# Mutating a minibinder against 2'-deoxynucleoside 5'-phosphate N-hydrolase 1

The binder covered a surface made mostly of loops, together with both ends of the target chain and the edges of neighbouring strands and helices. The target was 2'-deoxynucleoside 5'-phosphate N-hydrolase 1 from Candidatus Nomurabacteria, possibly a single domain of it. The 94-residue helical binder met it mainly through helix 2, flanked by helices 1 and 3.

Target sequence: MAMKIIVTHSSGFNFKEELYRPIRSSVLNTEHNFYLPQETGKEKITKEMVRNSDLIFAEVSYPSTGQGIELGWANIFNTPIVCFYKSGTKPSNALQHITNTFIEYLDERDLVDKLTNFLKNTFK

Starting binder: SAEAERLARARALAERIVAAFGSEHPGIPPRATDNGRLLGSAIKRLGRLLDLPESLTERLKRLSVEPPRPGQTLEEFEREAREAMREVRRRLAQ

Predicted complex (target, then binder):
Amino acid sequence: MAMKIIVTHSSGFNFKEELYRPIRSSVLNTEHNFYLPQETGKEKITKEMVRNSDLIFAEVSYPSTGQGIELGWANIFNTPIVCFYKSGTKPSNALQHITNTFIEYLDERDLVDKLTNFLKNTFK
Amino acid sequence: SAEAERLARARALAERIVAAFGSEHPGIPPRATDNGRLLGSAIKRLGRLLDLPESLTERLKRLSVEPPRPGQTLEEFEREAREAMREVRRRLAQ
């Protein structure tokens, strides 16, 4: 069943090529509703969007204060959070207080494969 | 039809939610967990599919992520969840 998935991430990497393009090019784009906040400009993720979403997909390789605020909202609203991080990076230890789900990925194909497996193996 | 497909998805999802509240899972962890949050998200999606009262979906969501109330046994907690899901099943039969 289709989910409303908010993607949150740092602006400190090439997220359009490394995160957005892989998602939009995958079959997941046809199965779920992904919100990509900087796809066409810099749009804000609001509290109400987080409250009404089914899942937060958080790319957490690099620190981001804005992302931390958004994940804080998800934690309070009990919106599920899955954290993905690049091999060789170290996510903030603070994130362990708001989710137990951390998935390391090697490259863009591995990201899509592991996100696909997560979505198949979780409560849909 | 689109309506028939929507109802079939709602029935499948409702069955999975009931199974998650089954006797093999006697309670929800004391803190919001990834499993409890995912169950709560599934309940929210079911509420949208069936146009459930917000009070019912919020009750089910609370049961998926919060511990039993002070003084409430696990058996009472599970019974409360099954009773709320019985209301969902009744709406599915309409």
């Amino acid at each position: 069943m289709a989910m409303k998935i908010i993607v949150t991430h740092s602006s400190g990497f090439n997220f359009k090529e490394e995160l957005y393009r892989p998602i939009r090019s995958s079959v997941l784009n046809t199965e779920h509703n992904f919100y990509l906040p900087q796809e066409t400009g810099k749009e804000k993720i609001t509290k109400e969007m987080v409250r009404n979403s089914d899942l937060i997909f958080a790319e957490v390789s690099y620190p981001s204060t804005g992302q931390g605020i958004e994940l804080g909202w998800a934690n309070i609203f009990n919106t599920p959070i899955v954290c993905f991080y690049k091999s060789g990076t170290k996510p903030s230890n603070a994130l362990q207080h708001i989710t137990n789900t951390f998935i390391e990925y090697l490259d863009e194909r591995d990201l899509v494969d592991k996100l696909t497996n997560f979505l198949k193996n979780t409560f849909k | 039809s689109a309506e028939a497909e929507r109802l079939a998805r709602a029935r499948a999802l409702a069955e999975r939610i009931v199974a998650a509240f089954g006797s093999e899972h006697p309670g929800i962890p004391p803190r919001a967990t990834d499993n409890g949050r995912l169950l709560g998200s599934a309940i929210k999606r079911l509420g949208r599919l069936l146009d459930l009262p917000e009070s019912l979906t919020e009750r089910l969501k609370r049961l998926s992520v919060e511990p039993p109330r002070p003084g409430q046994t696990l058996e009472e907690f599970e019974r409360e969840a099954r009773e709320a899901m019985r209301e969902v099943r009744r709406r599915l039969a309409q």

Every structure here was predicted, and every outcome was computed from those models rather than measured. Each round made its mutations in the binder's parent sequence, the best design up to that point, and was compared with it.

## Round 1

With histidine in place of Arg45 and arginine in place of Leu49, computed binding went down. Arg45 had lain against the target's Met1, Met3 and Asp54, and Leu49 against Met1. The variant had no reliable pose, but a shorter side chain at 45 and a charge at 49 may both have suited these methionines less well.

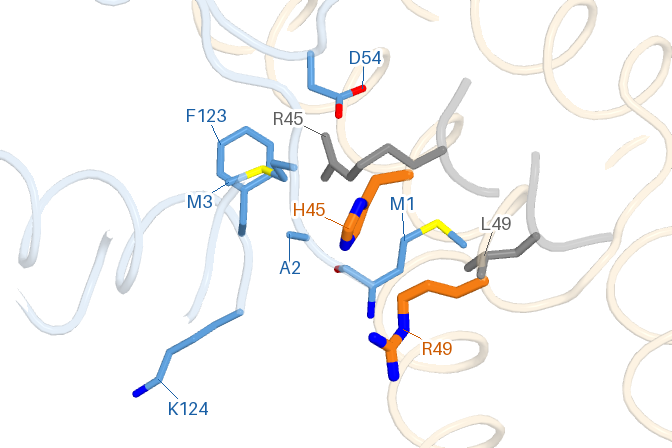
Histidine in place of Arg45 and arginine in place of Leu49 near target Met1, Met3 and Asp54, with old side chains gray, new ones orange and target residues blue. Only one of the repeated predictions is pictured each time, with dashes for its possible hydrogen bonds; some don't hold up in repeat predictions, and the text doesn't count them.

## Round 2

Leucine in place of Arg16 and aspartate in place of Arg45 made the modelled interaction much weaker, leaving the binder's position uncertain. Arg16 had hydrogen-bonded to the backbone of target Thr122, which a leucine side chain cannot do. Asp45 probably brought a negative charge close to the target's Asp54.

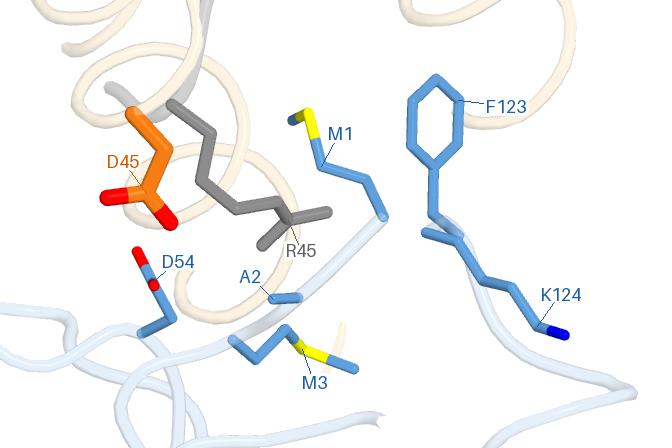
Aspartate in place of Arg45, overlaid on the parent's pose near target Met1, Met3 and Asp54.

## Round 3

Tyrosine in place of Arg9 and tryptophan in place of Arg45 sent computed binding sharply down. No dependable complex emerged. Arg9 had only grazed target Met1, so suspicion fell more on position 45, where a rigid ring system replaced a flexible, positive side chain.

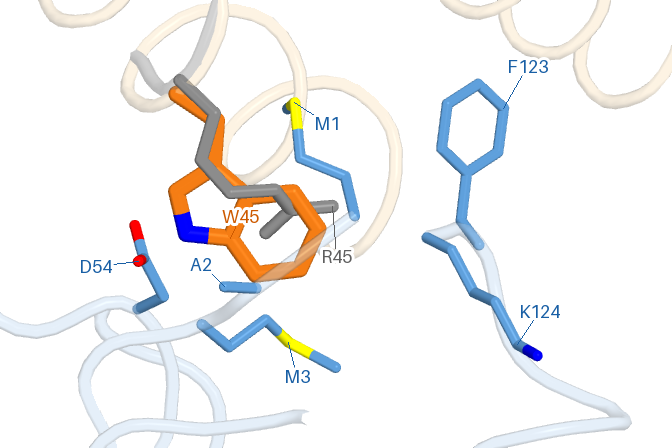
Tryptophan in place of Arg45, overlaid on the parent's pose beside target Met1, Met3 and Asp54.

## Round 4

The modelled interaction became far weaker with methionine in place of Leu13, glutamate in place of Ala42 and serine in place of Arg45. Leu13 and Ala42 had both touched the target's Phe123. The pose was unresolved, but glutamate plausibly crowded that nonpolar spot with a charge, while serine lacked arginine's reach.

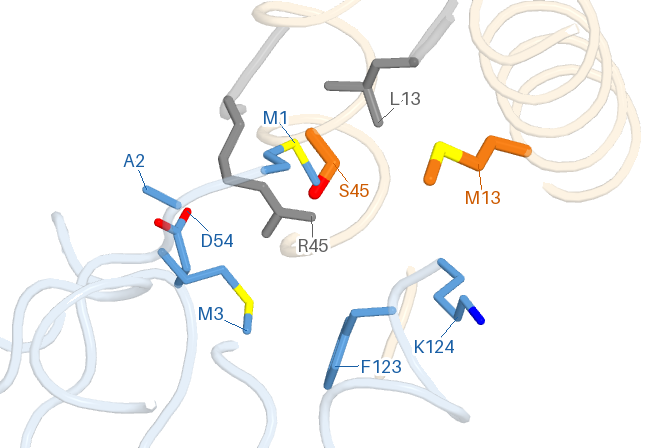
Serine in place of Arg45 and methionine in place of Leu13, near target Met1, Met3 and Phe123.

## Round 5

Glutamate in place of Asp34, histidine in place of Ser41 and arginine in place of Lys44 lowered computed binding greatly, and the binder could not be placed with confidence. All three original residues had hydrogen-bonded to target backbone: Asp34 at Asn100 and Thr101, Ser41 at Asp54, and Lys44 at Arg51 and Ser53. Such bonds depend on distance, so larger replacements may have fitted poorly.

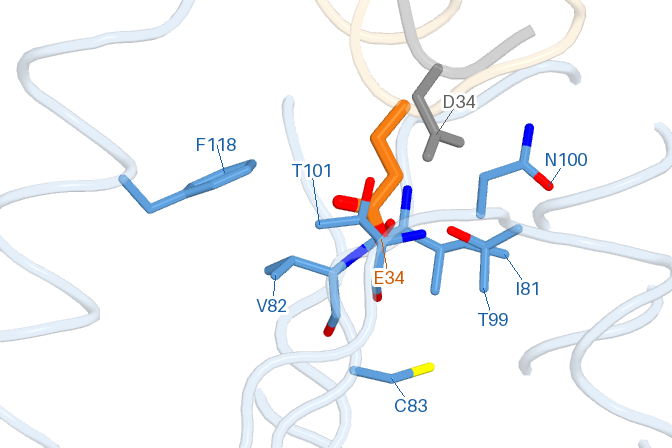
Glutamate in place of Asp34, overlaid on the parent's pose near target Thr99, Asn100 and Thr101.

## Round 6

With asparagine in place of Asp34 and methionine in place of Arg37, the modelled interaction was much weaker and no clear pose formed. Arg37 had hydrogen-bonded to target Asn75 and the Ile98 backbone, bonds methionine cannot reproduce. Asparagine kept aspartate's size but exchanged an accepting oxygen for a donor group.

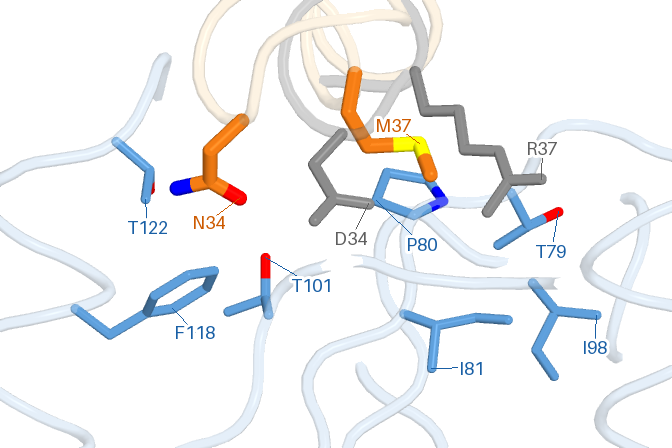
Methionine in place of Arg37 and asparagine in place of Asp34, overlaid on the parent's pose near target Pro80, Ile98 and Thr101.

## Round 7

Lysine in place of Arg9, isoleucine in place of Leu39 and alanine in place of Arg79 raised computed binding, and the variant became the parent sequence. None of the new residues touched the target consistently, although Leu39 had rested on its Phe123. Elsewhere, binder Arg37 gained hydrogen bonds to target Asn78 and the Asn75 backbone, while Asp34 stopped packing against Asn100. The benefit may have been indirect.

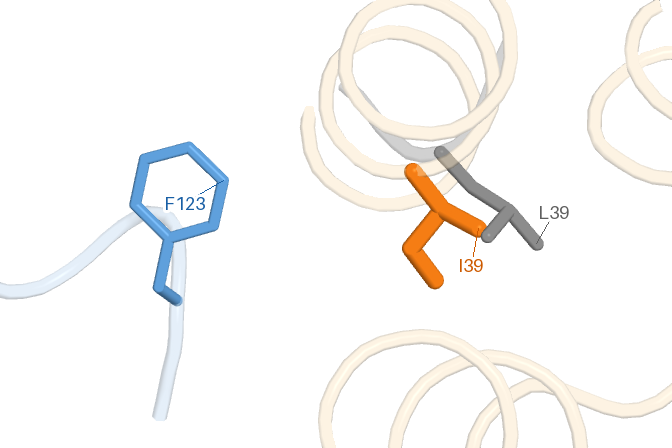
Isoleucine in place of Leu39, near target Phe123.

## Round 8

Computed binding fell steeply with methionine in place of Leu13, glutamate in place of Asp34 and glycine in place of Leu38. The model gave no trustworthy pose. Leu38 had nestled among the target's Pro80, Phe118 and Thr122. Glycine removed that packing group and could loosen helix 2, while the longer acid at 34 may have disturbed its hydrogen bonds.

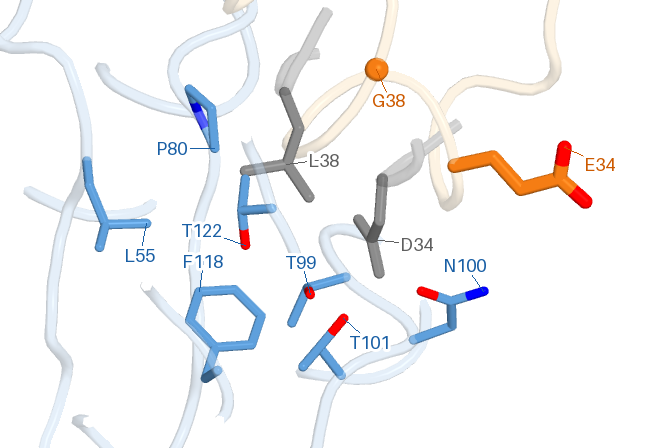
Glycine in place of Leu38 and glutamate in place of Asp34, near target Pro80, Thr101, Phe118 and Thr122.

## Round 9

Phenylalanine in place of Gly40, isoleucine in place of Leu50 and glutamate in place of Ala93 made the modelled interaction stronger, and all three were carried forward. Phe40 lay against target Asn78, where glycine had made no lasting contact; the other two stayed clear of the target. Binder Arg31 also reached target Ile98, while Leu38 lost Phe118. The ring's added surface was a plausible cause, though it was not tested alone.

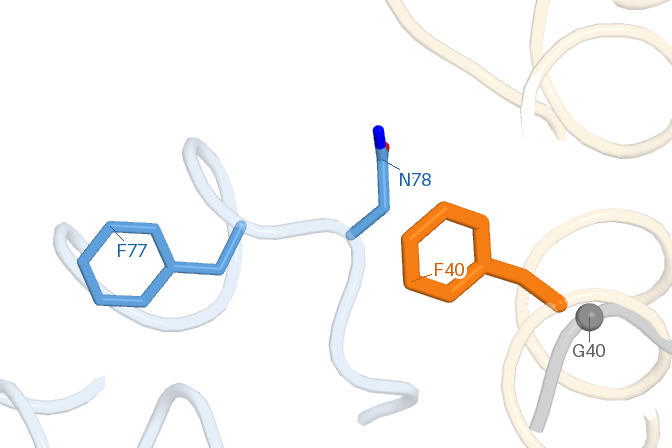
Phenylalanine in place of Gly40, beside target Phe77 and Asn78.

## Round 10

Serine in place of Asp34 and leucine in place of Ala42 brought a large drop in computed binding, with no settled pose. Serine was probably too short to reproduce aspartate's hydrogen bonds along target Thr99 to Thr101. Leucine may have been too bulky where alanine had met the target's Phe123.

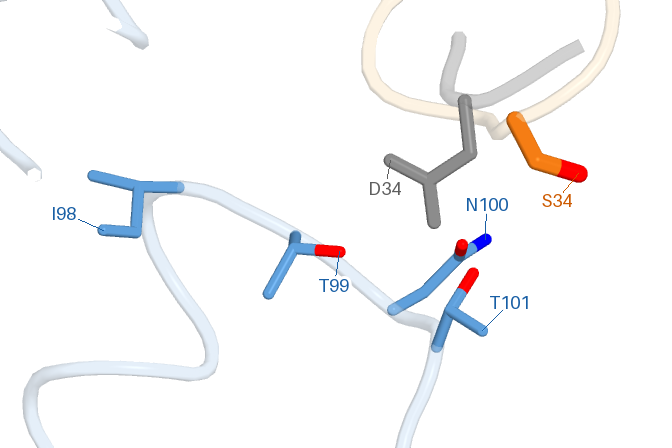
Serine in place of Asp34, near target Thr99, Asn100 and Thr101.

## Round 11

With leucine in place of Pro29 and alanine in place of Ser64, computed binding went up, giving a new parent sequence. Neither position held a contact with the target before or after, so direct contacts did not explain the gain. Elsewhere, binder Leu13, Asn35 and Leu38 picked up packing against target Met1, Phe123 and Phe118, respectively, and Arg31 let go of Ile98.

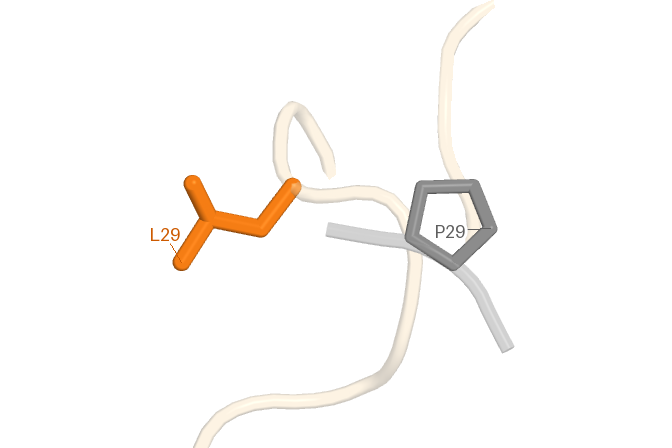
Leucine in place of Pro29, with the old binder overlaid on the new pose and no target residue close enough to draw.

## Round 12

Histidine in place of Arg37, threonine in place of Ser41 and lysine in place of Arg48 left the modelled interaction far weaker and the pose undetermined. Histidine probably could not span the target's Asn75, Asn78 and Ile98 as arginine had. Threonine added a methyl group near target Pro80, and lysine kept the charge but not the shape of Arg48, which had formed a salt bridge with target Asp54.

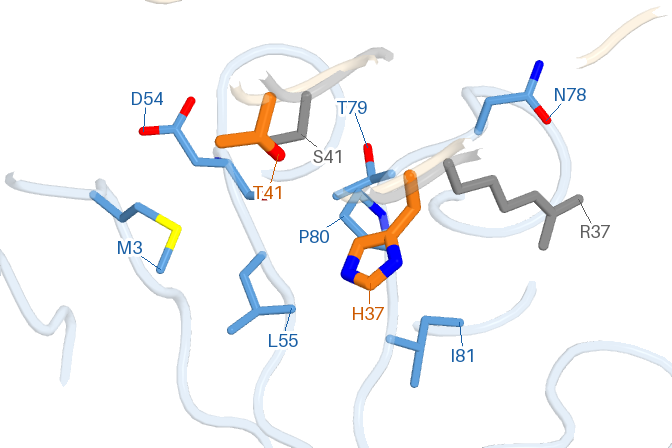
Histidine in place of Arg37 and threonine in place of Ser41, overlaid on the parent's pose near target Asp54, Asn78 and Pro80.

## Round 13

The modelled interaction got weaker with tyrosine in place of Asn35 and methionine in place of Val65. Asn35 had touched target Phe123 and hydrogen-bonded to the Lys124 backbone, whereas tyrosine only brushed Thr122. Met65 kept valine's contact with target Asn78, pointing to position 35 as the likelier cause. Binder Arg16 and Lys44 also lost hydrogen bonds to the target backbone at Phe123 and Ser53.

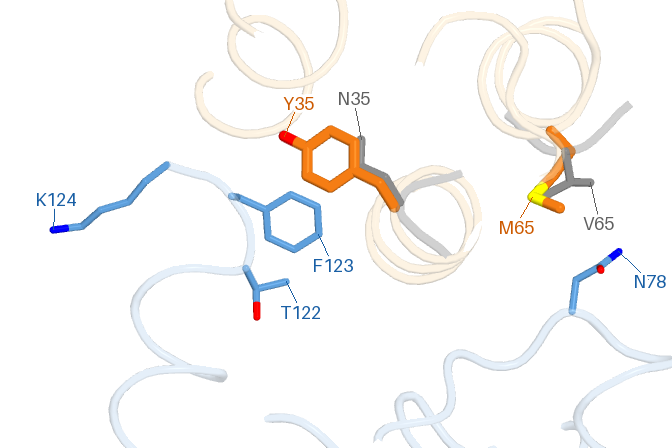
Tyrosine in place of Asn35 and methionine in place of Val65, with target Asn78, Thr122, Phe123 and Lys124.

## Round 14

Glutamine in place of both Arg37 and Arg45 cut computed binding heavily, and no credible pose remained. Glutamine can donate hydrogen bonds but is shorter and neutral. It may have fallen short of the target's Asn75 and Ile98 from position 37, and offered no positive charge beside its Asp54 from 45.

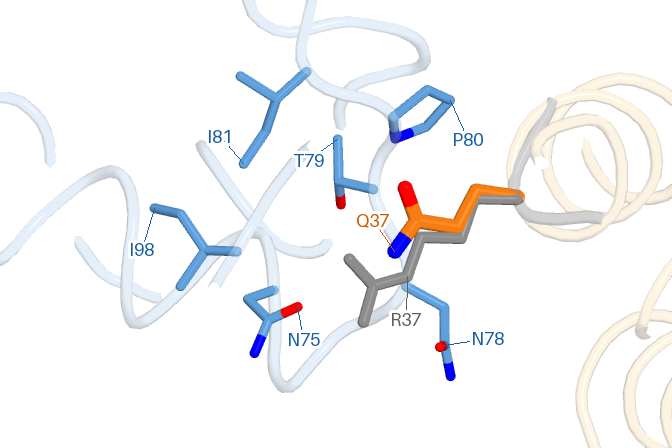
Glutamine in place of Arg37, near target Asn75, Asn78, Pro80 and Ile98.

## Round 15

With glutamate in place of Leu38, tyrosine in place of Arg45 and phenylalanine in place of Arg48, computed binding went far down. The complex was not reliably modelled. Glutamate would have put a charge among the target's Pro80, Phe118 and Phe123, and neither aromatic residue could supply a positive partner for its Asp54.

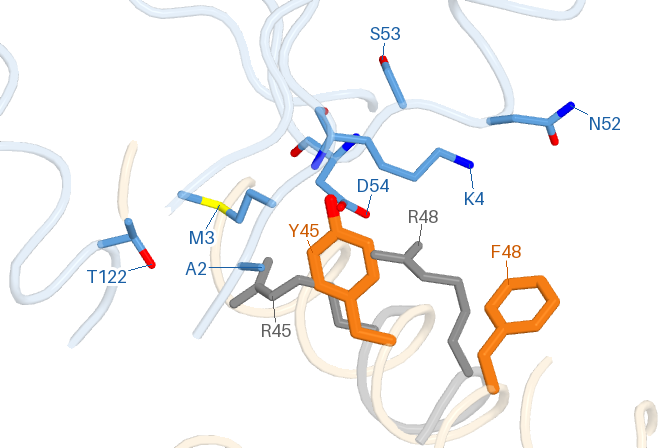
Phenylalanine in place of Arg48 and tyrosine in place of Arg45, overlaid on the parent's pose near target Met3, Lys4 and Asp54.

## Round 16

Tryptophan in place of Leu13, phenylalanine in place of Arg16 and glutamate in place of Asn35 greatly weakened the modelled interaction, leaving no firm pose. All three original residues had touched the target's Phe123. The rings may have crowded it, and Phe16 could not take over arginine's hydrogen bond to its backbone.

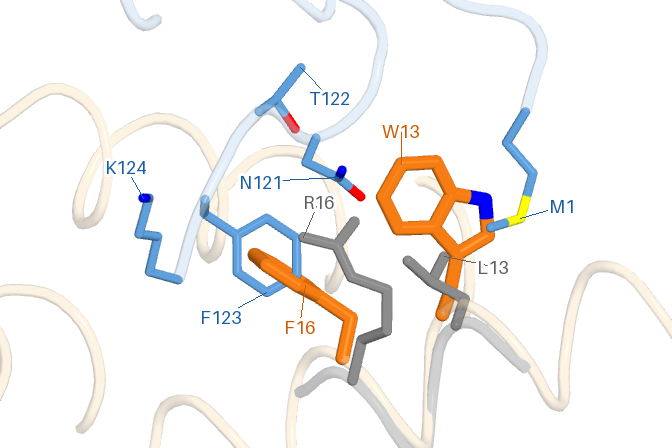
Phenylalanine in place of Arg16 and tryptophan in place of Leu13, overlaid on the parent's pose near target Met1 and Phe123.

## Round 17

Computed binding dropped a long way with tyrosine in place of Ala20 and glutamate in place of Ser41, and the binder's placement became unclear. Small residues had sat against target Phe123 and Pro80, respectively, so added bulk may have obstructed both sites. Glutamate also could not replace serine as a hydrogen-bond donor to the target's Asp54 backbone.

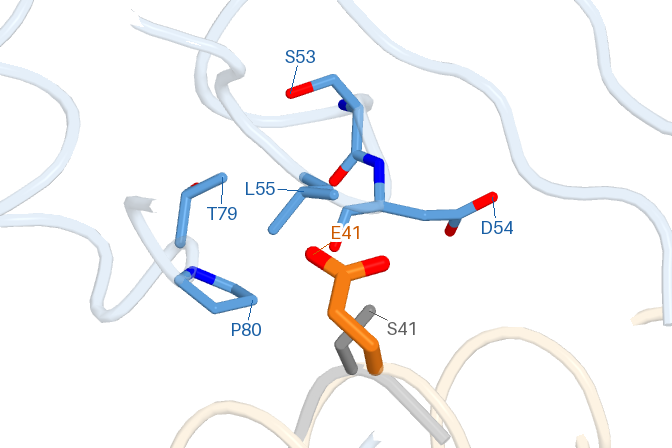
Glutamate in place of Ser41, overlaid on the parent's pose near target Asp54 and Pro80.

## Round 18

Proline in place of Leu13, glutamine in place of Asp34 and phenylalanine in place of Leu38 lowered computed binding. Gln34 still hydrogen-bonded to target Thr99 and Thr101, but traded the Asn100 and Thr101 backbone for that of Ile81. Phe38 kept most of leucine's partners and reached target Leu55. Pro13, Phe38 and the unchanged Ala20 and Asn35 all lost contact with the target's Phe123, suggesting a looser hold on its tail.

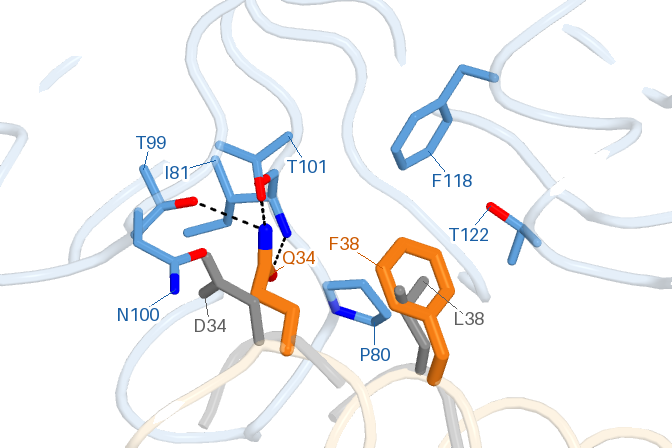
Phenylalanine in place of Leu38 and glutamine in place of Asp34, near target Pro80, Ile81, Thr101 and Phe118.

## Round 19

Glutamate in place of Leu13, proline in place of Ala20 and tyrosine in place of Arg37 made the modelled interaction much weaker, with no convincing pose. Glutamate brought charge to a spot facing target Met1 and Phe123, proline risked distorting helix 1, and tyrosine was unlikely to match arginine's spread of hydrogen bonds.

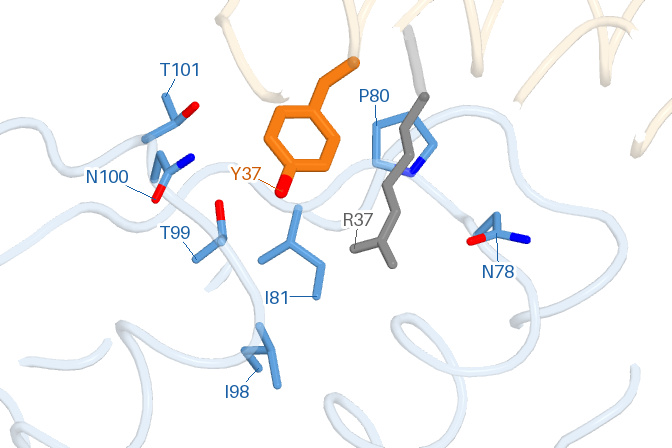
Tyrosine in place of Arg37, near target Asn78, Pro80 and Ile98.

## The best design

The best design came from round 11 and combined the mutations of rounds 7, 9 and 11. Its computed binding was far above the starting binder's, and its interface was predicted with confidence. Of the new residues, only Ile39 and Phe40 touched the target in this model, at Phe123 and Asn78.

Final binder: SAEAERLAKARALAERIVAAFGSEHPGILPRATDNGRLIFSAIKRLGRLIDLPESLTERLKRLAVEPPRPGQTLEEFEAEAREAMREVRRRLEQ

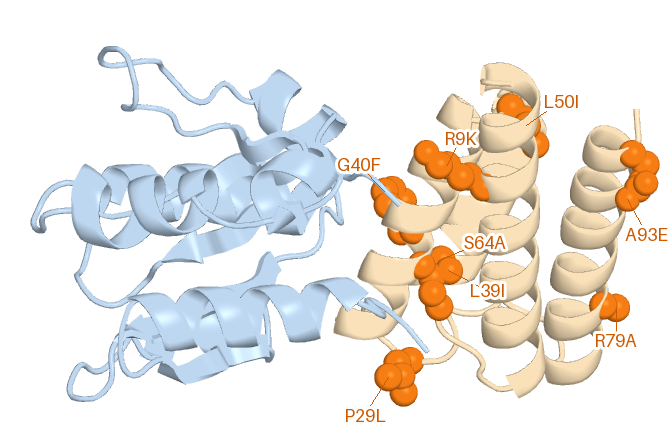
The whole final complex, with the target pale blue, the binder pale orange and side chains that differ from the start as orange spheres.

## What this target wants from a binder

Because mutations always came in groups, the preferences of single positions remained inferences. The predictions favored a polar framework on binder helix 2: a short acid, Asp34, for target Thr99 to Thr101; a long donor, Arg37, for Asn75, Asn78 and Ile98; a small donor, Ser41, for the Asp54 backbone; and Lys44 for the Arg51 and Ser53 backbone. Arginines at binder positions 45 and 48 suited the area around target Asp54.

They also favored close packing around the target's Phe123, with aliphatic residues at binder positions 13, 17, 38 and 39, alanines at 20 and 42, and Arg16 and Asn35 hydrogen-bonding to the tail's backbone. Binder Leu38 also covered target Pro80 and Phe118.

The models argued against replacing Asp34, Arg37 or Arg45, enlarging positions 20, 41 or 42, putting charges at 13 or 38, and introducing proline into helix 1. Predicted gains came from leaving the central contacts intact and changing the rim or residues away from the interface, as with the aromatic ring added at binder position 40.